A nanobody against the copper chaperone PCu(A)C

We start with a 126-residue nanobody, modelled with all three of its CDR loops against the bacterial copper chaperone PCu(A)C. The structures and binding outcomes here all come from computation, and none is a measurement.

Here is the target: MRRLMAALLCIGFVSAPAAADEVKAGTITIADAWARATPPAAQVGGAYLILKNAGSPDKLVSASTPVAERTEFHRMSLEDGVMKMRHLPAIEVPAHGTIELKPGGTHLMLVGLKQPLKEGERFPLTLRFERSGTVELQVAVRKMGASGHGSH

And here is the starting binder: QVQLQESGGGLVQAGGSLRLSCAASGGTIYDGTMAWFRQAPGKAREFAAGIMWFFGPTDYEDSVKGRFTISRDNAKNTMYLQMNSLKPEDTAVYYCAARTKFLIREPLRESDFDYWGKGTQVTVSS

Folding the sequences together gives this model.
């Protein structure tokens, strides 16, 4: 009669997985996927992530998201003292290499945004690798002025 | 409806410096591109420098590259042109221009821009 009080040891907690910010596709690990928030009626956005390759050379050949009409790859670089932006048909991921997509460098351009990207929200992003296949991940929207990786 | 207001023009001796400002109001330039064009007496208006607002890439006409620096301040919605090592041939009316729709194009053309300031005179004496 004193055993009617079963302890609910698992009440009210949702475990955050240790790899919540990391997703794998074959030998590629994708980490720290984020985007800047955008003002209302913005047509473009920027998204960033880290690619780590534990295997043979690979390429990120396409990306897509329901929040934009298309996703393009671009690289910003300093050329003769001028900051240029050039389209990339793919992002090369060397064997055992790490590629960091970041503001002012290589990035995903979200073209034709269907809605503003609001700080604190998440959106799905699908990546297709030439060798490692296709993977879906969640992108965290950070403040409009965010500049780098390492926020978690 | 974007409105553009230039300031910072004036008279300067050759070798001197000026900083032009262009404040944008009445609309968003977030997705767009802003540029400086200049018109010397008796000449067509020509591209001098441009900046894509959100991503930040820049472009320059060859004769100003290395001497002029375009920049922006997002908080003030203001574009700048730092003009160093000024020459008499830099004498012109400098116009601020804006395009609010996303465009990646090289070179930027006068027809790509929908909004224009009234211009500010820069005179470089020898």
């Amino acid at each position: 009669m004193r055993r009617l009080m079963a302890a609910l040891l698992c009440i009210g907690f949702v475990s955050a997985p240790a790899a919540a910010d990391e997703v794998k596709a074959g030998t590629i690990t994708i980490a720290d996927a984020w985007a800047r928030a955008t003002p209302p009626a913005a047509q473009v956005g920027g998204a960033y992530l880290i690619l780590k390759n534990a295997g043979s050379p690979d390429k990120l050949v396409s990306a897509s998201t329901p929040v934009a009409e298309r996703t393009e790859f671009h690289r910003m670089s300093l050329e003769d003292g001028v900051m240029k932006m050039r389209h990339l048909p793919a992002i090369e991921v060397p064997a055992h290499g790490t590629i960091e997509l970041k503001p002012g460098g290589t990035h995903l351009m979200l073209v034709g945004l269907k809605q503003p990207l609001k700080e604190g929200e998440r959106f799905p992003l699908t990546l297709r690798f030439e060798r490692s296949g296709t993977v879906e991940l969640q992108v965290a929207v950070r403040k409009m002025g965010a500049s780098g990786h390492g926020s978690h | 409806q974007v409105q553009l207001q230039e300031s910072g023009g004036g008279l300067v001796q050759a070798g001197g410096s000026l900083r032009l400002s262009c404040a944008a109001s009445g609309g968003t330039i977030y997705d767009g591109t802003m540029a400086w064009f200049r018109q010397a007496p008796g000449k067509a208006r020509e591209f001098a420098a441009g900046i894509m607002w959100f991503f930040g890439p820049t472009d320059y006409e060859d004769s100003v590259k290395g001497r002029f620096t375009i920049s922006r301040d997002n908080a003030k919605n203001t574009m700048y042109l730092q003009m160093n090592s000024l020459k008499p041939e830099d004498t012109a009316v400098y116009y601020c221009a804006a395009r609010t729709k996303f465009l990646i194009r090289e070179p930027l053309r006068e027809s790509d821009f929908d909004y224009w300031g009234k211009g500010t005179q820069v005179t470089v004496s020898s």

We number sequentially along each chain, without an antibody numbering scheme. The binder's CDR1 lies along the target's stretch from Thr38 to Val44. CDR2 spreads over a strand surface rich in methionine and pairs its backbone with the target's Met83. CDR3 reaches the target's Val44, His74, Met85 and Met109. At the edge, the binder's Asp59 and Glu106 form salt bridges with the target's Lys84. We compare each mutant with the baseline, meaning the best design so far.

1. We change the binder's tyrosine 30 to serine. This CDR1 ring rests against Thr38, Pro39 and Ala42 in a target loop. With serine, the binder is predicted to bind far less tightly, so the baseline stays. The mutant cannot be placed with confidence. Serine keeps a hydroxyl but is probably too short to cover the loop as the ring does.

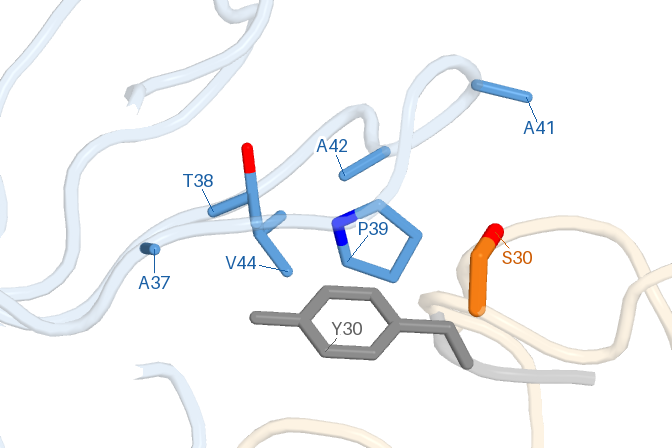
Tyrosine 30 to serine near the target's Thr38, Pro39 and Ala42, with the old side chain gray, the new one orange and target residues blue. Here and below, any dashes link polar atoms that lie close in one sampled model; the text goes by what most predictions agree on, which may be fewer bonds.

2. Now we combine phenylalanine 54 to histidine, glycine 56 to leucine and phenylalanine 102 to leucine. Phe54 lies against the target's Arg36 and Gly45, Gly56 grazes Met76 and Met83, and Phe102 covers Val44 and Met109. For this mutant, predicted affinity declines sharply, and we drop it. No reliable pose emerges. Lost aromatic surface or crowding at the glycine could be responsible, but we cannot separate them.

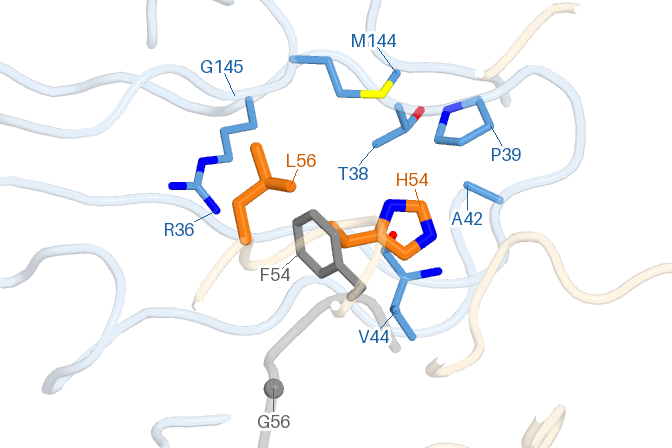
Phenylalanine 54 to histidine and glycine 56 to leucine, with the target's Arg36, Thr38, Pro39 and Val44.

3. Next is threonine 58 to alanine. Thr58 hydrogen-bonds to the backbone of the target's Met83 through both its own backbone and its side chain. Carrying alanine, the modelled complex appears much less stable than the baseline, which we keep. Its pose is uncertain. Alanine loses the hydroxyl and is less inclined to form a strand, though the contacts alone do not establish why the drop is so large.

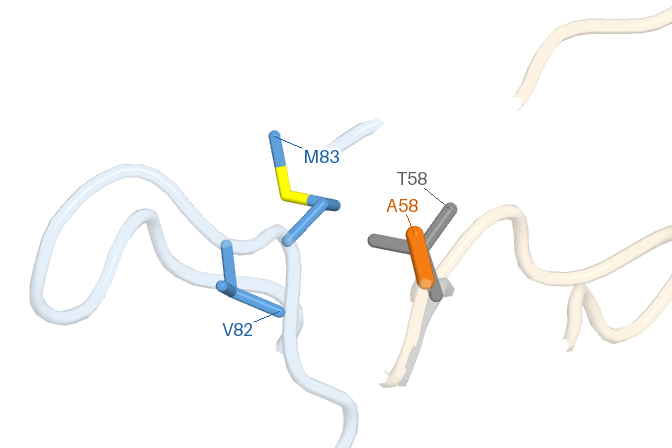
Threonine 58 to alanine, laid onto the baseline pose beside the target's Val82 and Met83.

4. Here we take tyrosine 30 to leucine, threonine 100 to valine and phenylalanine 102 to tryptophan. Tyr30 covers the target's loop around Pro39, Thr100 has no lasting contact, and Phe102 meets Val44 and Met109. The thing to know about this combination is that it greatly weakens the predicted interaction, so we discard it. We get no trustworthy placement. All the replacements are hydrophobic, which suggests that shape matters too.

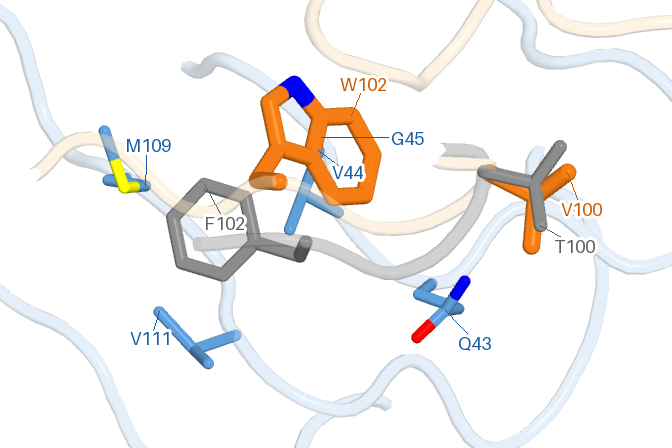
Phenylalanine 102 to tryptophan and threonine 100 to valine, laid onto the baseline pose near the target's Gln43, Val44 and Met109.

5. We turn to proline 57 to tyrosine. This CDR2 proline nestles against the target's Met76, Lys84 and Met85. Predicted binding after the mutation is reduced, and the baseline stands. The model does not settle on a pose. A large ring may not fit where the compact proline sits, so close to the backbone pairing.

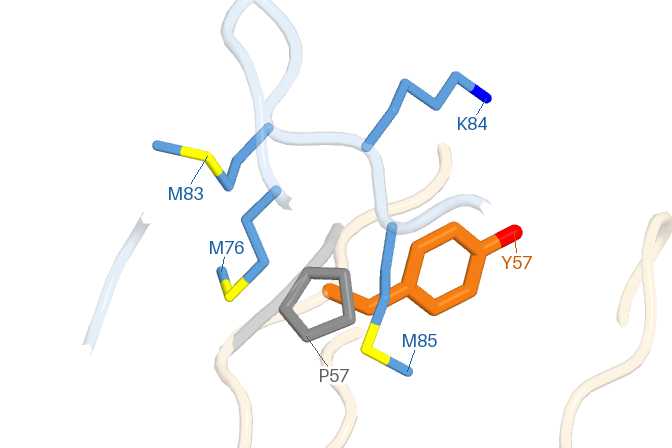
Proline 57 to tyrosine among the target's Met76, Met83, Lys84 and Met85.

6. Consider phenylalanine 102 to aspartate, at the CDR3 ring that covers the target's Val44 and Met109. Given aspartate, the binder is expected to bind far less readily, and we leave the mutation behind. Its position on the target is unresolved. A carboxylate is costly to strip of water, and these nonpolar side chains probably offer nothing in return.

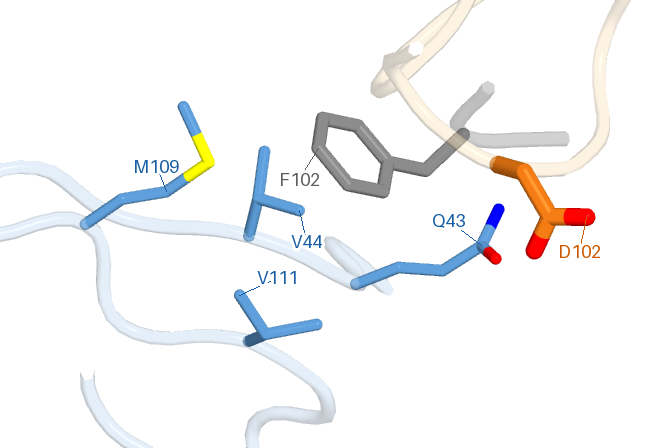
Phenylalanine 102 to aspartate, laid onto the baseline pose near the target's Val44, Met109 and Val111.

7. We try isoleucine 104 to leucine. In CDR3, Ile104 touches the target's His74, Met85 and Met109. With leucine, the binder is predicted to bind more tightly, and this becomes our baseline. Leucine keeps only the Met85 contact, so the contacts do not explain the gain. Moving the branch away from the backbone may let the loop sit more comfortably while staying hydrophobic.

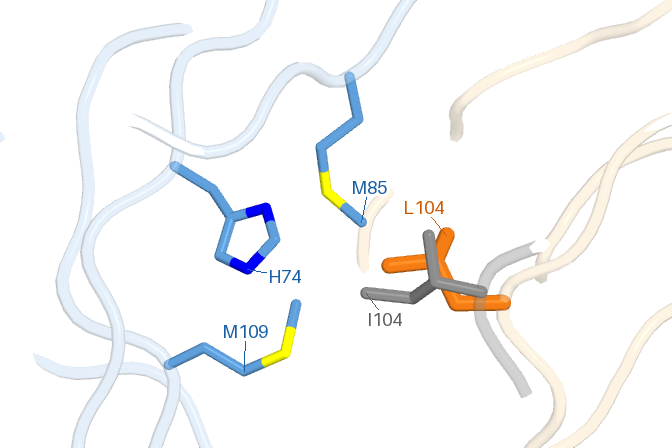
Isoleucine 104 to leucine beside the target's His74, Met85 and Met109.

8. On that baseline, we make phenylalanine 54 to tryptophan, threonine 58 to valine and lysine 101 to glutamine. Phe54 now lies over the target's Arg36, Gly45 and Gly46, Thr58 pairs with Met83, and Lys101 brushes Gln43. For this mutant, computed affinity declines steeply, and we keep none of it. There is no dependable pose. Tryptophan might be too wide for the glycine surface, but the other mutations could also be responsible.

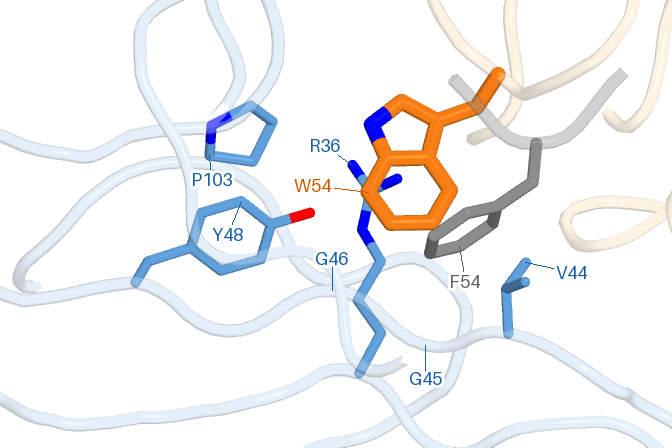
Phenylalanine 54 to tryptophan, with the target's Arg36, Gly45, Gly46 and Tyr48.

9. Now come phenylalanine 54 to proline, aspartate 59 to alanine and threonine 100 to aspartate. Phe54 covers the target's Arg36 and neighboring glycines, Asp59 forms a salt bridge with Lys84, and Thr100 just reaches Gln43. Carrying these, the predicted complex appears far less stable than the baseline, so we move on without them. The placement is unclear. Removing both a ring and a charge pair is plausibly costly, in shares we cannot assign.

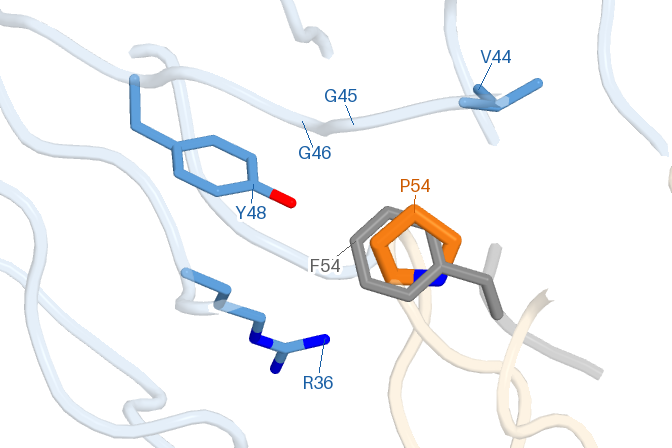
Phenylalanine 54 to proline, with the target's Arg36, Val44, Gly45 and Gly46.

10. We combine threonine 28 to asparagine, glycine 56 to serine and threonine 100 to serine. Thr28 has no persistent contact, Gly56 skims the target's Met76 and Met83, and Thr100 skims Gln43. The thing to know here is that the predicted interaction weakens greatly, leaving the baseline in place. No convincing pose is found, and such light contacts do not explain why. Perhaps CDR2 needs the backbone freedom of glycine.

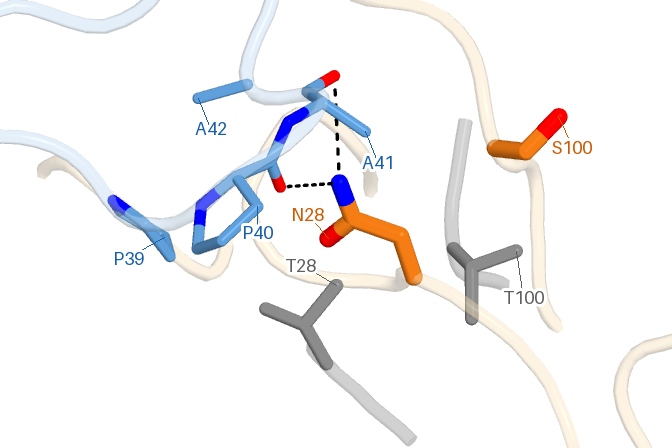
Threonine 28 to asparagine and threonine 100 to serine, with the target's Pro39, Pro40, Ala41 and Ala42.

11. Next we make phenylalanine 55 to tyrosine. This ring sits among the target's Gly46, Met85, His107 and Met109. Predicted binding after the added hydroxyl is reduced, so phenylalanine stays. Tyrosine keeps the methionines and touches Val44, but loses Gly46 and His107. Elsewhere, the binder's Asp31 gains contact with Val44, and its Lys101 with Gln43. The hydroxyl probably shifts the ring within a largely nonpolar site.

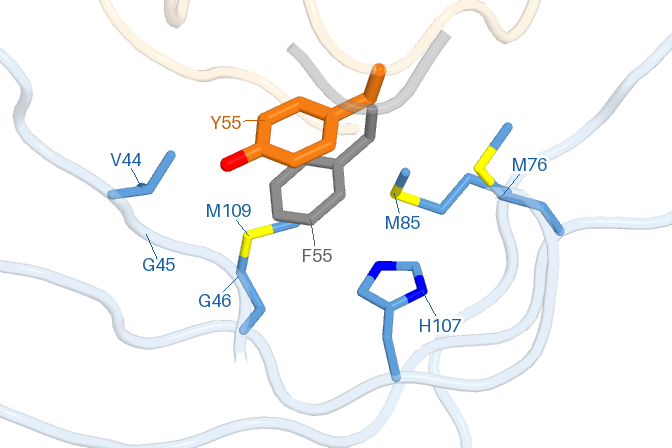
Phenylalanine 55 to tyrosine among the target's Val44, Gly46, Met85, His107 and Met109.

12. We take threonine 58 to lysine. In this baseline, Thr58 meets the target's Met83 backbone to backbone. Given lysine, the binder is expected to bind more readily, and we adopt it alongside Leu104. The pairing survives, the lysine's backbone also hydrogen-bonds to the target's Lys84, and the binder's Asp31 gains contact with Val44. So the threonine hydroxyl seems dispensable. Lysine may support an extended backbone better than alanine does, although that is an inference.

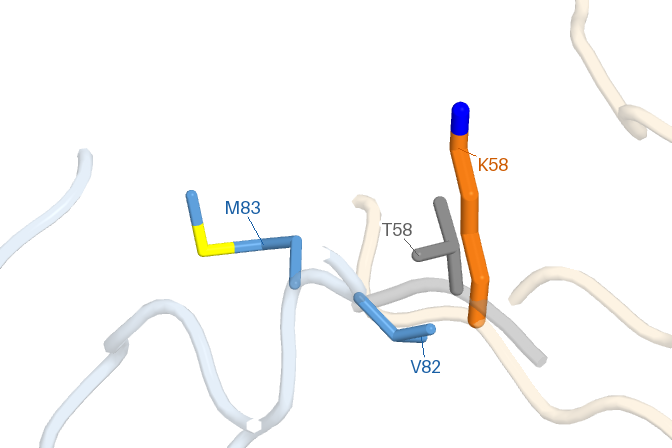
Threonine 58 to lysine beside the target's Val82 and Met83.

13. Here are aspartate 31 to methionine, phenylalanine 55 to tyrosine and phenylalanine 102 to leucine. Asp31 touches the target's Ala42, Gln43 and Val44, hydrogen-bonding to the backbone of the latter two. Phe55 contacts Met85, His107 and Met109, and Phe102 contacts Val44 and Met109. With these mutations, the binder is predicted to bind far less tightly, and we reject them. The pose is undetermined. Tyr55 is already unfavorable alone, and methionine cannot replace the aspartate's hydrogen bonds, so the costs may add up.

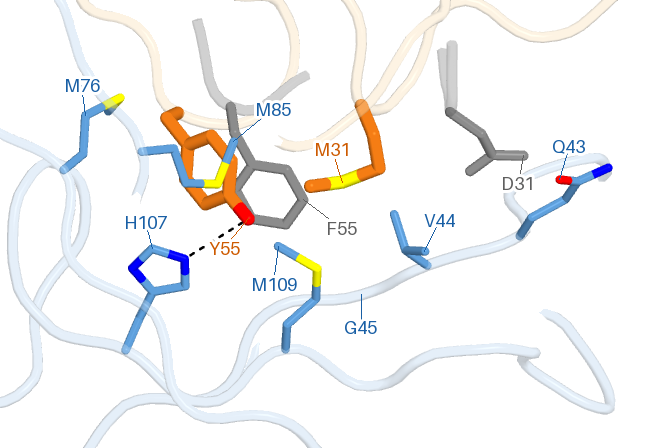
Phenylalanine 55 to tyrosine and aspartate 31 to methionine, with the target's Gln43, Val44, Met85 and Met109.

14. We now make threonine 33 to serine, proline 57 to alanine and lysine 58 back to threonine. Thr33 makes no regular contact, Pro57 rests on the target's Met76, Lys84 and Met85, and Lys58 hydrogen-bonds through its backbone to Met83 and Lys84. For this mutant, predicted affinity improves, and it becomes the baseline. Ser33 stays clear of the target, Ala57 only brushes Met76, Met83 and Met85, and Thr58 bonds to Met83 through backbone and side chain. The binder's Tyr30 gains Val44 and its Phe54 gains Gly46, while Leu104 loses Met85 and Glu106 loses a salt bridge with the target's Arg86. A smaller residue 57 may let the loops reseat, but no single mutation can take the credit.

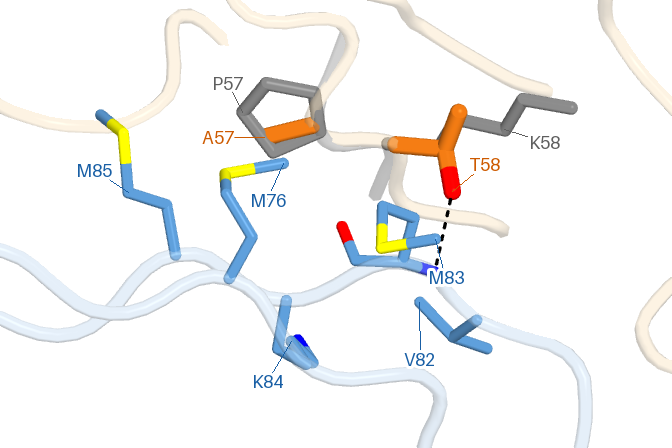
Proline 57 to alanine and lysine 58 to threonine, with the target's Met76, Met83, Lys84 and Met85.

15. We combine phenylalanine 54 to histidine, glycine 56 to arginine and aspartate 59 to asparagine. Phe54 covers the target's Arg36, Gly45 and Gly46, Gly56 grazes Met76 and Met83, and Asp59 pairs with Lys84. Carrying these, the modelled complex appears much less stable than the baseline, which we retain. His54 holds no steady contact, Arg56 merely brushes Met83, and Asn59 trades the salt bridge for a hydrogen bond. CDR3 gains contacts with the target's Gln43, His74 and Met85, while CDR1 loses some with Thr38, Ala42 and Val44. A loosened CDR2 may be letting the whole binder shift.

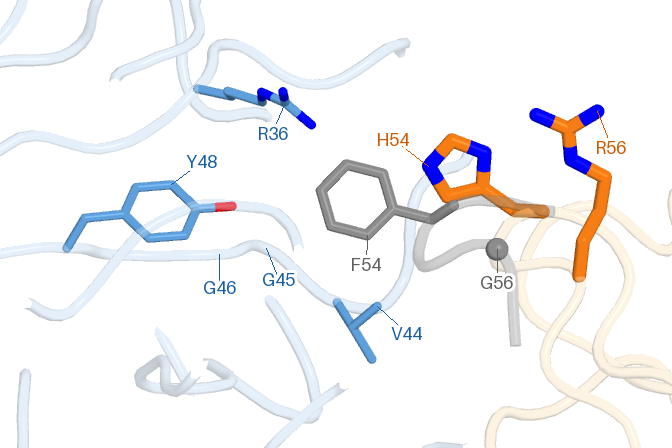
Phenylalanine 54 to histidine and glycine 56 to arginine, with the target's Arg36, Gly45, Gly46 and Tyr48.

Our best design is therefore mutant 14, which carries threonine 33 to serine, proline 57 to alanine and isoleucine 104 to leucine. It is predicted to bind far better than the start, with moderate confidence in the interface.

Here is its sequence: QVQLQESGGGLVQAGGSLRLSCAASGGTIYDGSMAWFRQAPGKAREFAAGIMWFFGATDYEDSVKGRFTISRDNAKNTMYLQMNSLKPEDTAVYYCAARTKFLLREPLRESDFDYWGKGTQVTVSS

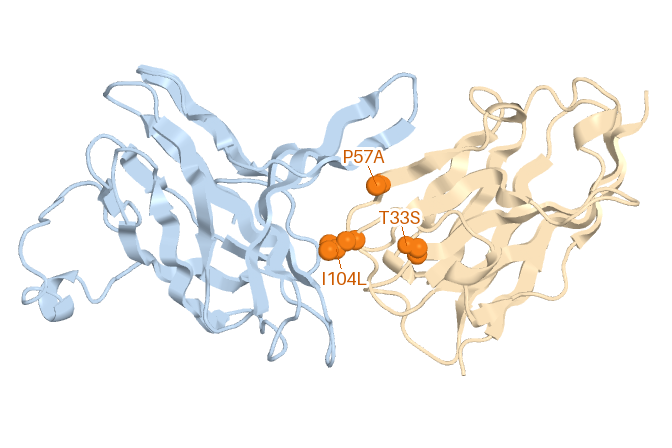
The final complex, with the target pale blue, the binder pale orange and side chains that differ from the start as orange spheres.

So what does this target want? The predictions favor aromatic rings on its nonpolar surfaces: the binder's Tyr30 on the loop around Pro39, Phe55 among Met85, His107 and Met109, and Phe102 over Val44 and Met109. Beside them, they prefer leucine to isoleucine at binder position 104. They also favor backbone pairing with the target's Met83, through threonine or lysine at 58, next to a compact residue at 57.

The binder's Phe54 over the target's glycines, its Gly56, its Asp31 against the Gln43 and Val44 backbone, and its Asp59 opposite Lys84 all look worth keeping, though we only see them changed in combinations. Its Met52 on Met85, and framework Tyr60 and Lys65 on Val82, complete the interface but are untested. The predictions argue against serine at 30, an added hydroxyl at 55, a bulky ring at 57, alanine at 58 and a negative charge at 102.